# A nanobody against a sigma 54 modulation protein

The target is a sigma 54 modulation/S30EA-like ribosomal protein from Acidimicrobiales, or possibly one domain of it. Its site combines a short strand, loops and helical surface, offering both exposed backbone and hydrophobic side chains.

Target sequence: MTDHPPIVAEALTVHGTLYPDEYAALIEHWSKLDHRLRSFDRHSIGLDLHVHDRDTSSQRVILEATIPGFAPFVAKDDSRDLGASLNHVRDEMIRQLGDAKNKTEPRNNRRLRRTARRSSPDA

Starting nanobody, 117 residues: EVQLVESGGGLVQPGRSLTLSCAASGSTYVLKFQGWYRQAPGKQRELVAAISKRGTEYADSVKGRFTISRDNAKNSIYLQMNSLRPEDTALYYCARGYQPNPEFVYWGQGTQVTVSS

Folding the sequences together gives this model.
Amino acid sequence: MTDHPPIVAEALTVHGTLYPDEYAALIEHWSKLDHRLRSFDRHSIGLDLHVHDRDTSSQRVILEATIPGFAPFVAKDDSRDLGASLNHVRDEMIRQLGDAKNKTEPRNNRRLRRTARRSSPDA
Amino acid sequence: EVQLVESGGGLVQPGRSLTLSCAASGSTYVLKFQGWYRQAPGKQRELVAAISKRGTEYADSVKGRFTISRDNAKNSIYLQMNSLRPEDTALYYCARGYQPNPEFVYWGQGTQVTVSS
Repeated sequence: MTDHPPIVAEALTVHGTLYPDEYAALIEHWSKLDHRLRSFDRHSIGLDLHVHDRDTSSQRVILEATIPGFAPFVAKDDSRDLGASLNHVRDEMIRQLGDAKNKTEPRNNRRLRRTARRSSPDA
Repeated sequence: EVQLVESGGGLVQPGRSLTLSCAASGSTYVLKFQGWYRQAPGKQRELVAAISKRGTEYADSVKGRFTISRDNAKNSIYLQMNSLRPEDTALYYCARGYQPNPEFVYWGQGTQVTVSS
């Protein structure tokens, strides 16, 4: 167990049907999303998971992330396999968060590794 | 799985105190909602007190008289019930989950509290 609680466990609100053992497994399986969220202010992150029409042909999973300074992030999946849907929205959210971070904070540290700092004209 | 065991119920006179205990077993770390519910005969189960990510919460009818507490080392919660009234007579359940919705918590078997002259 880590020295601090998972961000996902602190931020997540579940709407619809998800049983306690499934929630516990979800937190364990969503460690990659937790890692992505570490680059944001953990106390300002909102996550909302919607599980609609569970165990029917209309089952739908929607994951929303709300972070100040960004437009809302939304991932959804319609698979009848709840586990697969939860994995898909996790991975899509990770991708969207990564893309948004790159657009607002250019990778200056990567450029610095390839070039001398711009303050050294004779380098 | 997770199991919850309540204890501390009994028959007491009005104005007296009781402490209820609830010990949890199993992997419960991520299930941060922990609370006490009660159900009187012919009534719906109602939330009495809770500890969650958002702090503590009490039903209006028990505010100032009941105190919920938690001991993480013992994986237990407690309900200190002071100034008991006949209206507090009920079967008290502890509950544990990730949010307060009764459909999505583990339940104990309940402990009876009877407040009578």

All structures and binding outcomes here are computed predictions, and none comes from an assay. Numbering is sequential along each chain, not by an antibody scheme.

Initially, the binder's V30 in CDR1 rests against target Y23, A24 and I27, while K53 in CDR2 hydrogen-bonds to the backbone of target A9, E10 and L12. In CDR3, Y98, F104 and Y106 cover parts of the target from V14 to Y23. Each step mutates the baseline, meaning the best binder so far.

## The target's helix and the loop before it

Step 1. Would you keep or drop the variant with V to I at position 30 and F to Y at position 104?

Prediction: Keep it; modelled binding improves greatly, and it becomes the baseline. The larger I30 retains valine's helix contacts and also reaches target A9. Y104, with its added hydroxyl, trades packing against target G16, T17 and Y19 for a hydrogen bond to the G16 backbone. Binder Q99 gains packing with target V14, while Y98 loses packing with target L18. Either mutation could account for the gain.

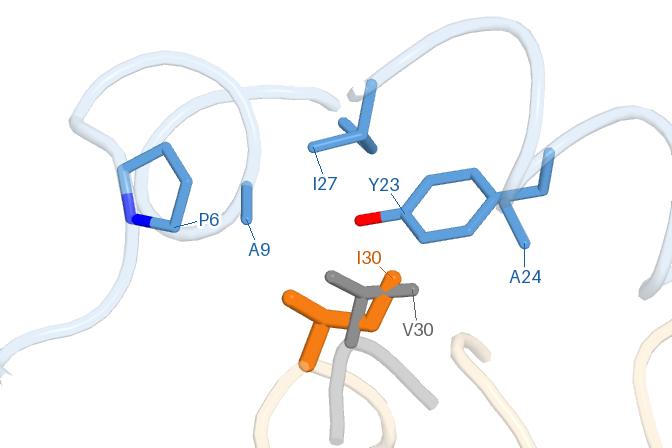
V to I at position 30 near target A9, Y23, A24 and I27, with the old side chain gray, the new one orange and target residues blue. Only one of the repeated predictions is pictured each time, with dashes for its possible hydrogen bonds; a bond that most other predictions lack is treated as absent in the text.

Step 2. What do Q to G at position 99 and Y to A at position 104 do to binding?

Prediction: They impair computed binding severely, leaving no reliable pose. In the baseline, Q99 and Y104 hydrogen-bond to the backbone of target V14 and G16, respectively. Removing both polar side chains plausibly loosens CDR3's hold.

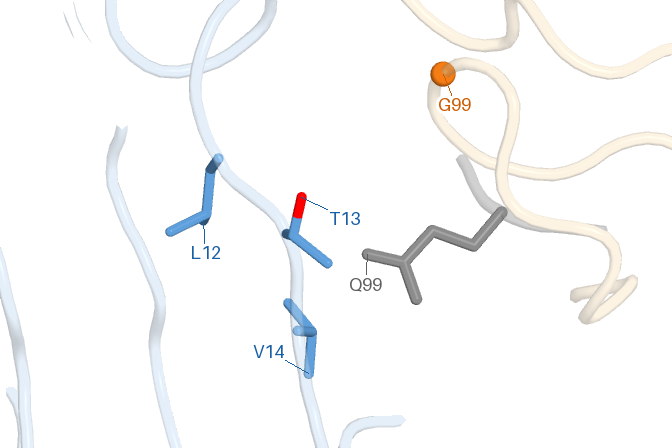
Q to G at position 99, overlaid on the baseline pose beside target L12, T13 and V14.

Step 3. Is the variant with E to D at position 103 likely to gain or lose affinity?

Prediction: It is expected to lose much of its affinity. Binder E103 only grazes target L18, Y19 and P20, yet shortening it by one carbon leaves the complex uncertain. The contacts do not explain this.

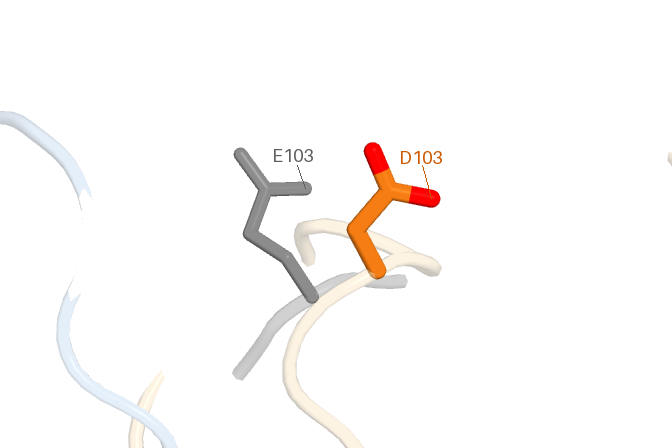
E to D at position 103, with no target residue close enough to draw.

Step 4. Would you keep or drop K to I at position 32 with Y to D at position 104?

Prediction: Drop the pair; predicted binding suffers badly. I32 touches target P5 as lysine does, but D104 loses the bond to target G16 and merely brushes L18 and P20. Aspartate may be too short for that bond. Binder I30 also loses target A9, and K53 its bond to the target's E10 backbone.

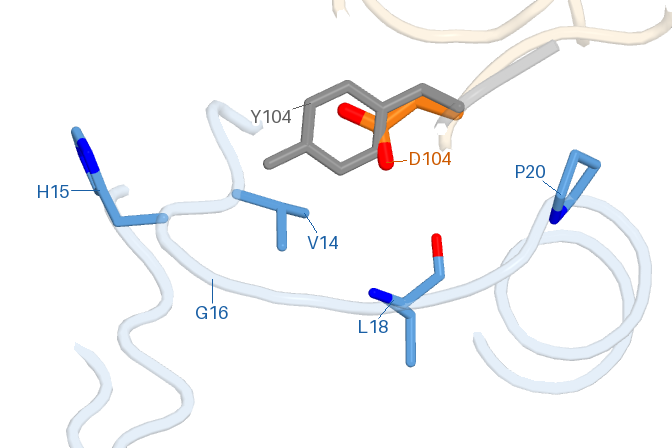
Y to D at position 104 near target V14, G16, L18 and P20.

## CDR1 and CDR3 across the site

Step 5. How do I to M at position 30, K to V at position 32 and E to Y at position 103 affect binding?

Prediction: They sharply weaken modelled binding, and no dependable pose emerges. Flexible methionine may fit the target helix less snugly than isoleucine, but the binder also loses charges near target P5 and Y19, so the cause is unresolved.

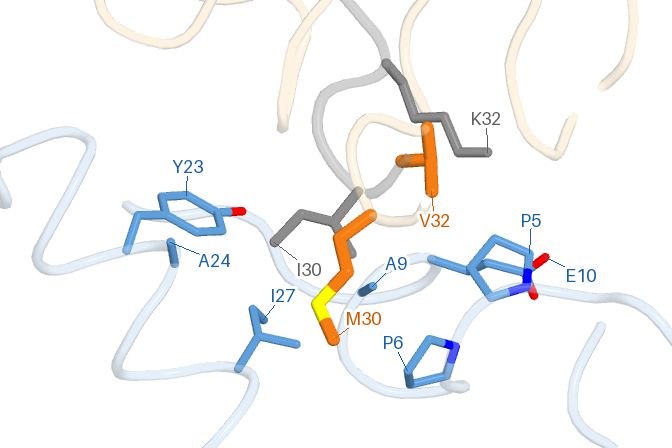
I to M at position 30 and K to V at position 32 near target P5, A9, Y23 and I27.

Step 6. Is affinity likely to rise or fall with I to G at position 30, Q to G at position 99 and E to N at position 103?

Prediction: It is expected to fall steeply, with the binder's placement uncertain. The glycines remove side chains that cover the target's helix and V14, and may also make both binder loops floppier.

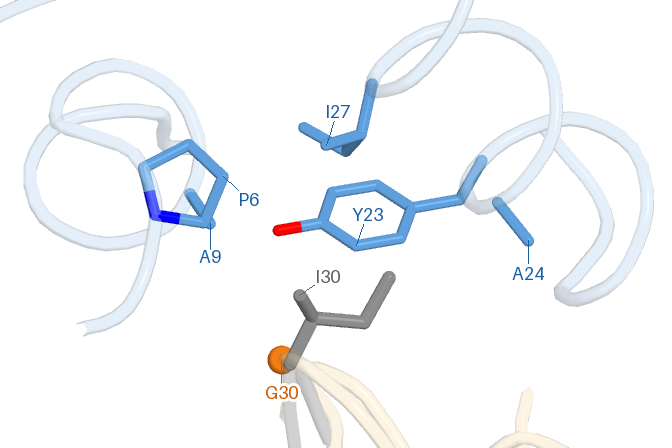
I to G at position 30, overlaid on the baseline pose near target A9, Y23, A24 and I27.

## CDR3 along the target's strand and loop

Step 7. Would you keep or drop Q to A at position 99 with Y to L at position 104?

Prediction: Drop them; computed binding suffers greatly, with no trustworthy pose. Neither new side chain can hydrogen-bond to target V14 or G16. Hydrophobic bulk at 104 apparently cannot make up for this.

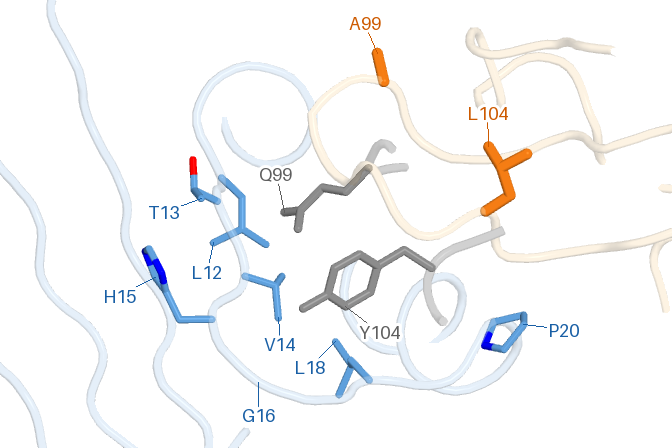
Q to A at position 99 and Y to L at position 104 near target V14, G16 and L18.

Step 8. What does Y to K at position 106 do to binding?

Prediction: It strongly impairs modelled binding, and the pose becomes unreliable. Y106 lies against target P20. Aromatic rings pair well with proline, so lysine probably lacks the flat surface this contact needs.

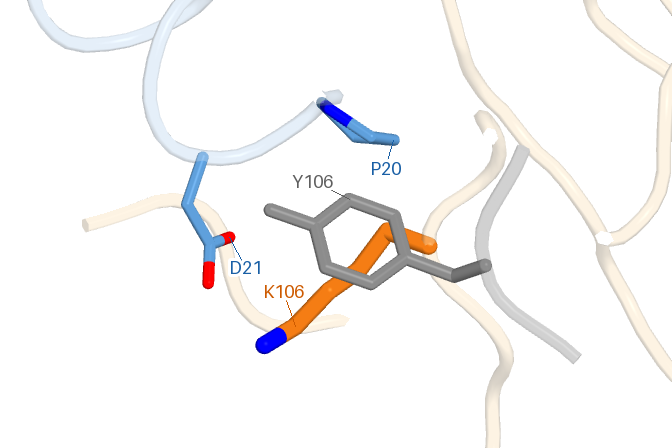
Y to K at position 106 beside target P20 and D21.

Step 9. Is P to V at position 102 likely to gain or lose affinity?

Prediction: A large loss is expected, with no settled pose. Binder P102 has no lasting target contact, so contacts offer no explanation. Its rigid ring may help shape CDR3.

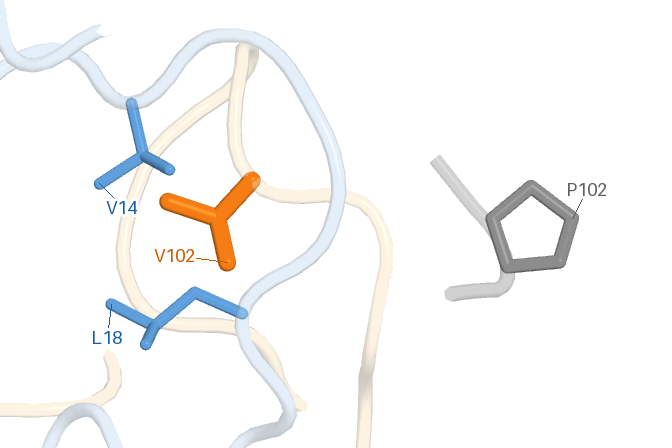
P to V at position 102, overlaid on the baseline pose near target V14 and L18.

## Around target V14, P20 and Y23

Step 10. Would you keep or drop Y to W at position 29 with Y to E at position 98?

Prediction: Drop them; predicted binding suffers heavily, and the complex is poorly defined. Y98 nestles among target V14, P20 and Y23 and hydrogen-bonds to the L18 backbone. Charged glutamate probably suits that hydrophobic patch poorly, although enlarging position 29 beside target P5 may contribute.

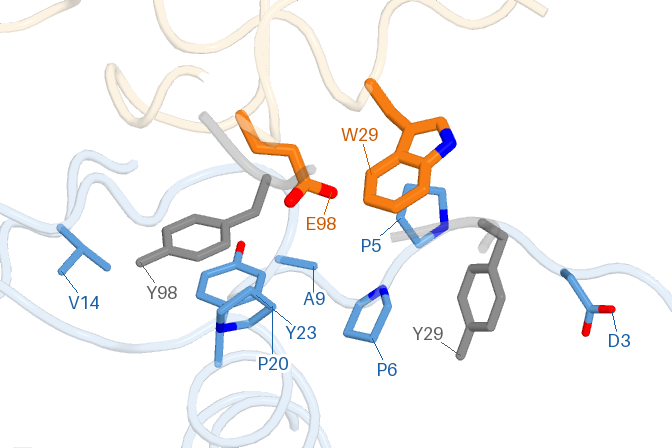
Y to W at position 29 and Y to E at position 98 near target P5, V14, P20 and Y23.

Step 11. What happens to binding with I to P at position 30, Y to H at position 98 and V to L at position 105?

Prediction: Computed binding is greatly impaired, without a credible pose. Proline may distort CDR1 at the target helix, and histidine offers less packing surface than Y98. V105 only skims target P20, but its mutation cannot be ruled out as a cause.

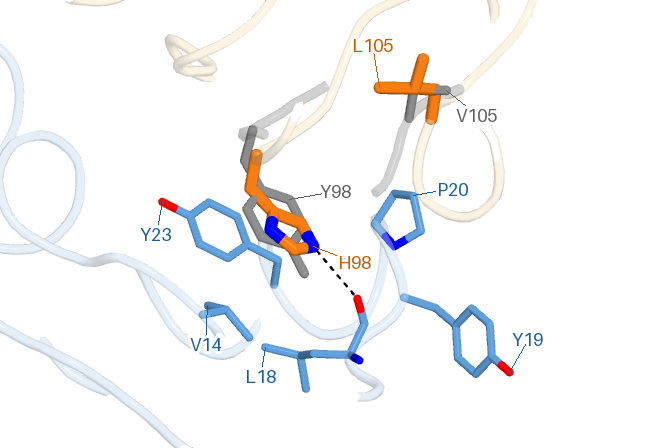
Y to H at position 98 and V to L at position 105 near target V14, P20 and Y23.

Step 12. Is affinity likely to rise or fall with Q to F at position 99, E to F at position 103 and Y to M at position 106?

Prediction: A steep fall is expected, and the binder cannot be placed reliably. The mutations remove the amide at target V14 and the ring at target P20, while two phenylalanines may crowd the interface.

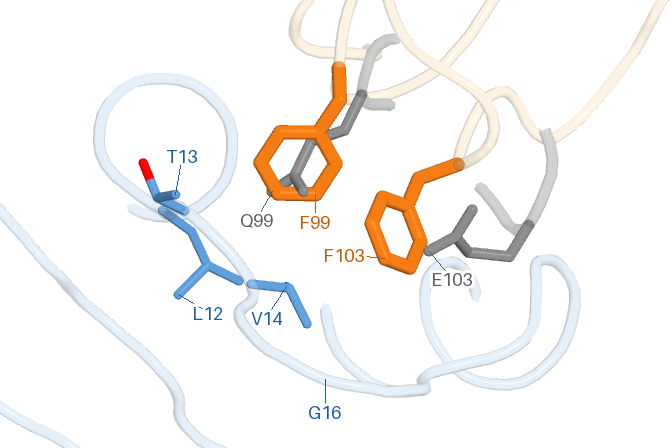
Q to F at position 99 and E to F at position 103 near target L12, T13, V14 and G16.

## The CDR3 tip and its flanks

Step 13. Would you keep or drop N to G at position 101?

Prediction: Keep it; modelled binding improves, making this the baseline. Neither residue steadily touches the target, though binder K32 gains a hydrogen bond to the target's A9 backbone. Glycine may let CDR3 turn with less strain.

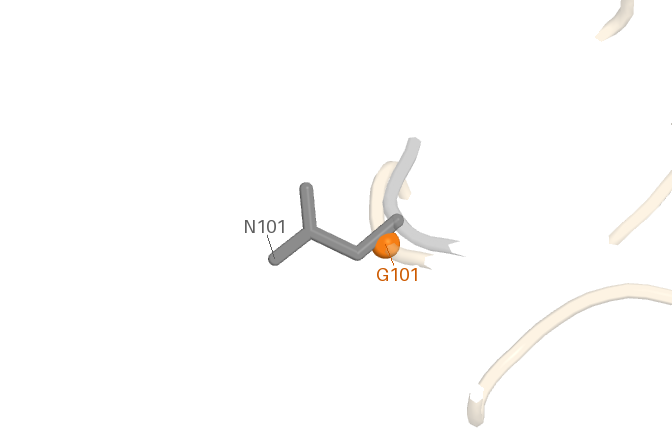
N to G at position 101, with no target residue near enough to show.

Step 14. What do Y to F at position 29, E to D at position 103 and Y to H at position 104 do to binding?

Prediction: They enhance predicted binding, and all three enter the baseline. F29 still meets target P5. D103 hydrogen-bonds to target T17 and lies against T17 and Y19. H104 retains the bond to the target's G16 backbone, though not the G16 packing and V14 backbone bond that Y104 has by now. Binder Y106 shifts its hydrogen bond from the side chain of target D21 to its backbone, and K32 loses its bond to target A9.

The same aspartate fares badly alone in step 3, so its fit probably depends on neighbors such as binder G101 or H104.

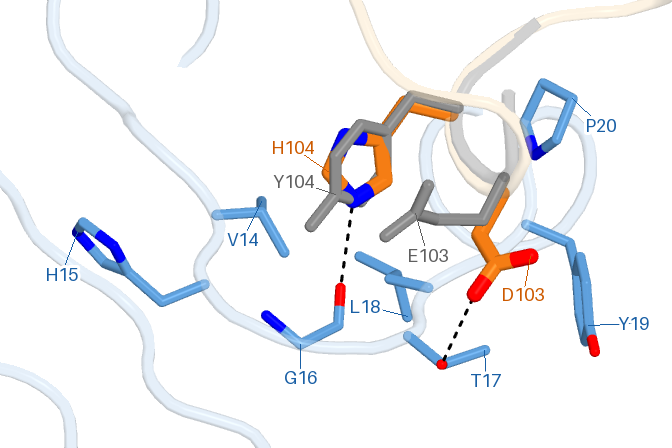
E to D at position 103 and Y to H at position 104 near target G16, T17 and Y19.

Step 15. Is the variant with Y to W at position 98, Q to T at position 99 and Y to H at position 106 likely to gain or lose affinity?

Prediction: It is expected to lose a great deal, and its pose is doubtful. Tryptophan may overfill the space by target Y23, threonine may fall short of target V14, and histidine may cover target P20 less well.

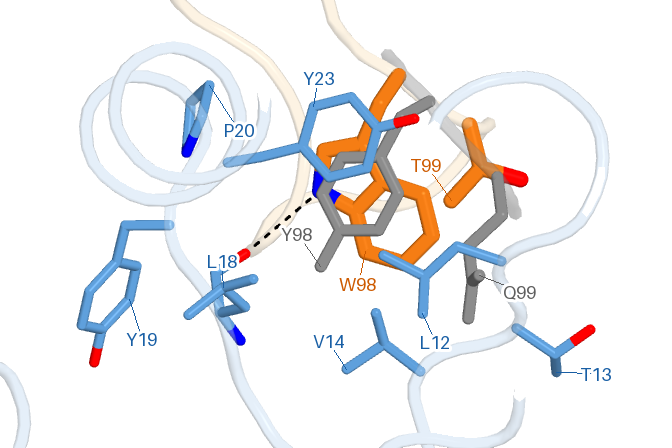
Y to W at position 98 and Q to T at position 99 near target V14, L18, P20 and Y23.

Step 16. Would you keep or drop K to W at position 32 with Q to N at position 99?

Prediction: Drop them; computed binding suffers greatly. N99 loses the backbone bond to target V14 and scarcely reaches that residue, suggesting that glutamine's length matters. Position 32 has no stable target contact before or after. Binder Y106 regains its bond to the side chain of target D21 without offsetting the loss.

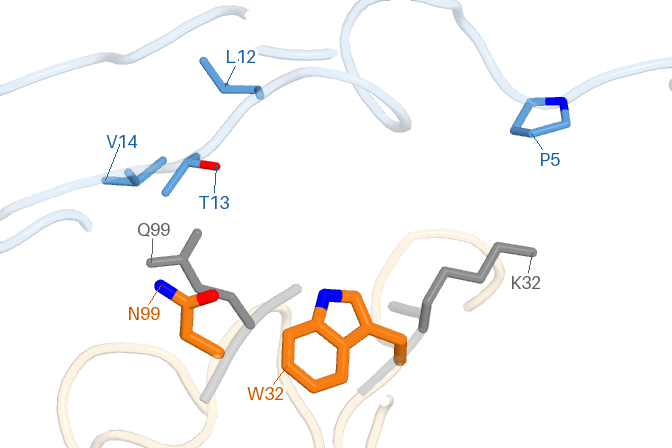
K to W at position 32 and Q to N at position 99 near target P5, L12, T13 and V14.

## What the interface favors

The best design in this series comes from step 14 and includes the mutations at positions 30 and 101. It is predicted to bind far better than the start, with a confidently modelled interface.

Final sequence: EVQLVESGGGLVQPGRSLTLSCAASGSTFILKFQGWYRQAPGKQRELVAAISKRGTEYADSVKGRFTISRDNAKNSIYLQMNSLRPEDTALYYCARGYQPGPDHVYWGQGTQVTVSS

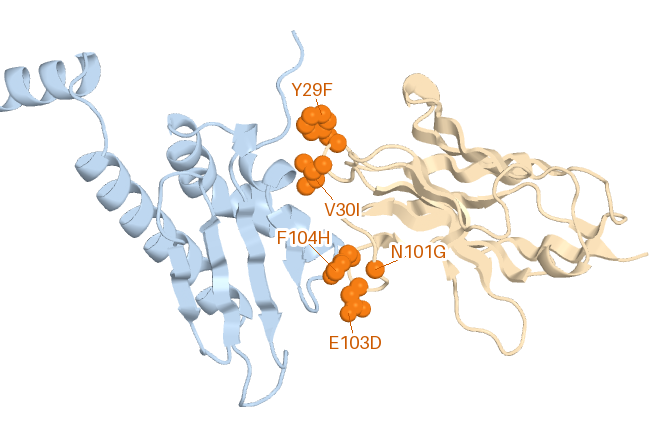
The whole final complex, with the target pale blue, the binder pale orange and side chains that differ from the start as orange spheres.

The predictions favor hydrophobic packing beside hydrogen bonds to exposed target backbone. For packing, they favor branched I30 against the target helix, Y98 among target V14, P20 and Y23, Y106 on target P20, and a ring at 29 by target P5. For backbone bonds, they favor K53 at target E10, a full-length glutamine at 99 for target V14, and a polar ring at 104 for target G16. Binder P102 and G101 appear to support loop shape, while D103 is favored at target T17 only alongside other mutations.

The predictions disfavor lysine at 106 and valine at 102. They also disfavor variants that replace Y98 or Q99, or remove the ring at 104, although that evidence comes from combined mutations.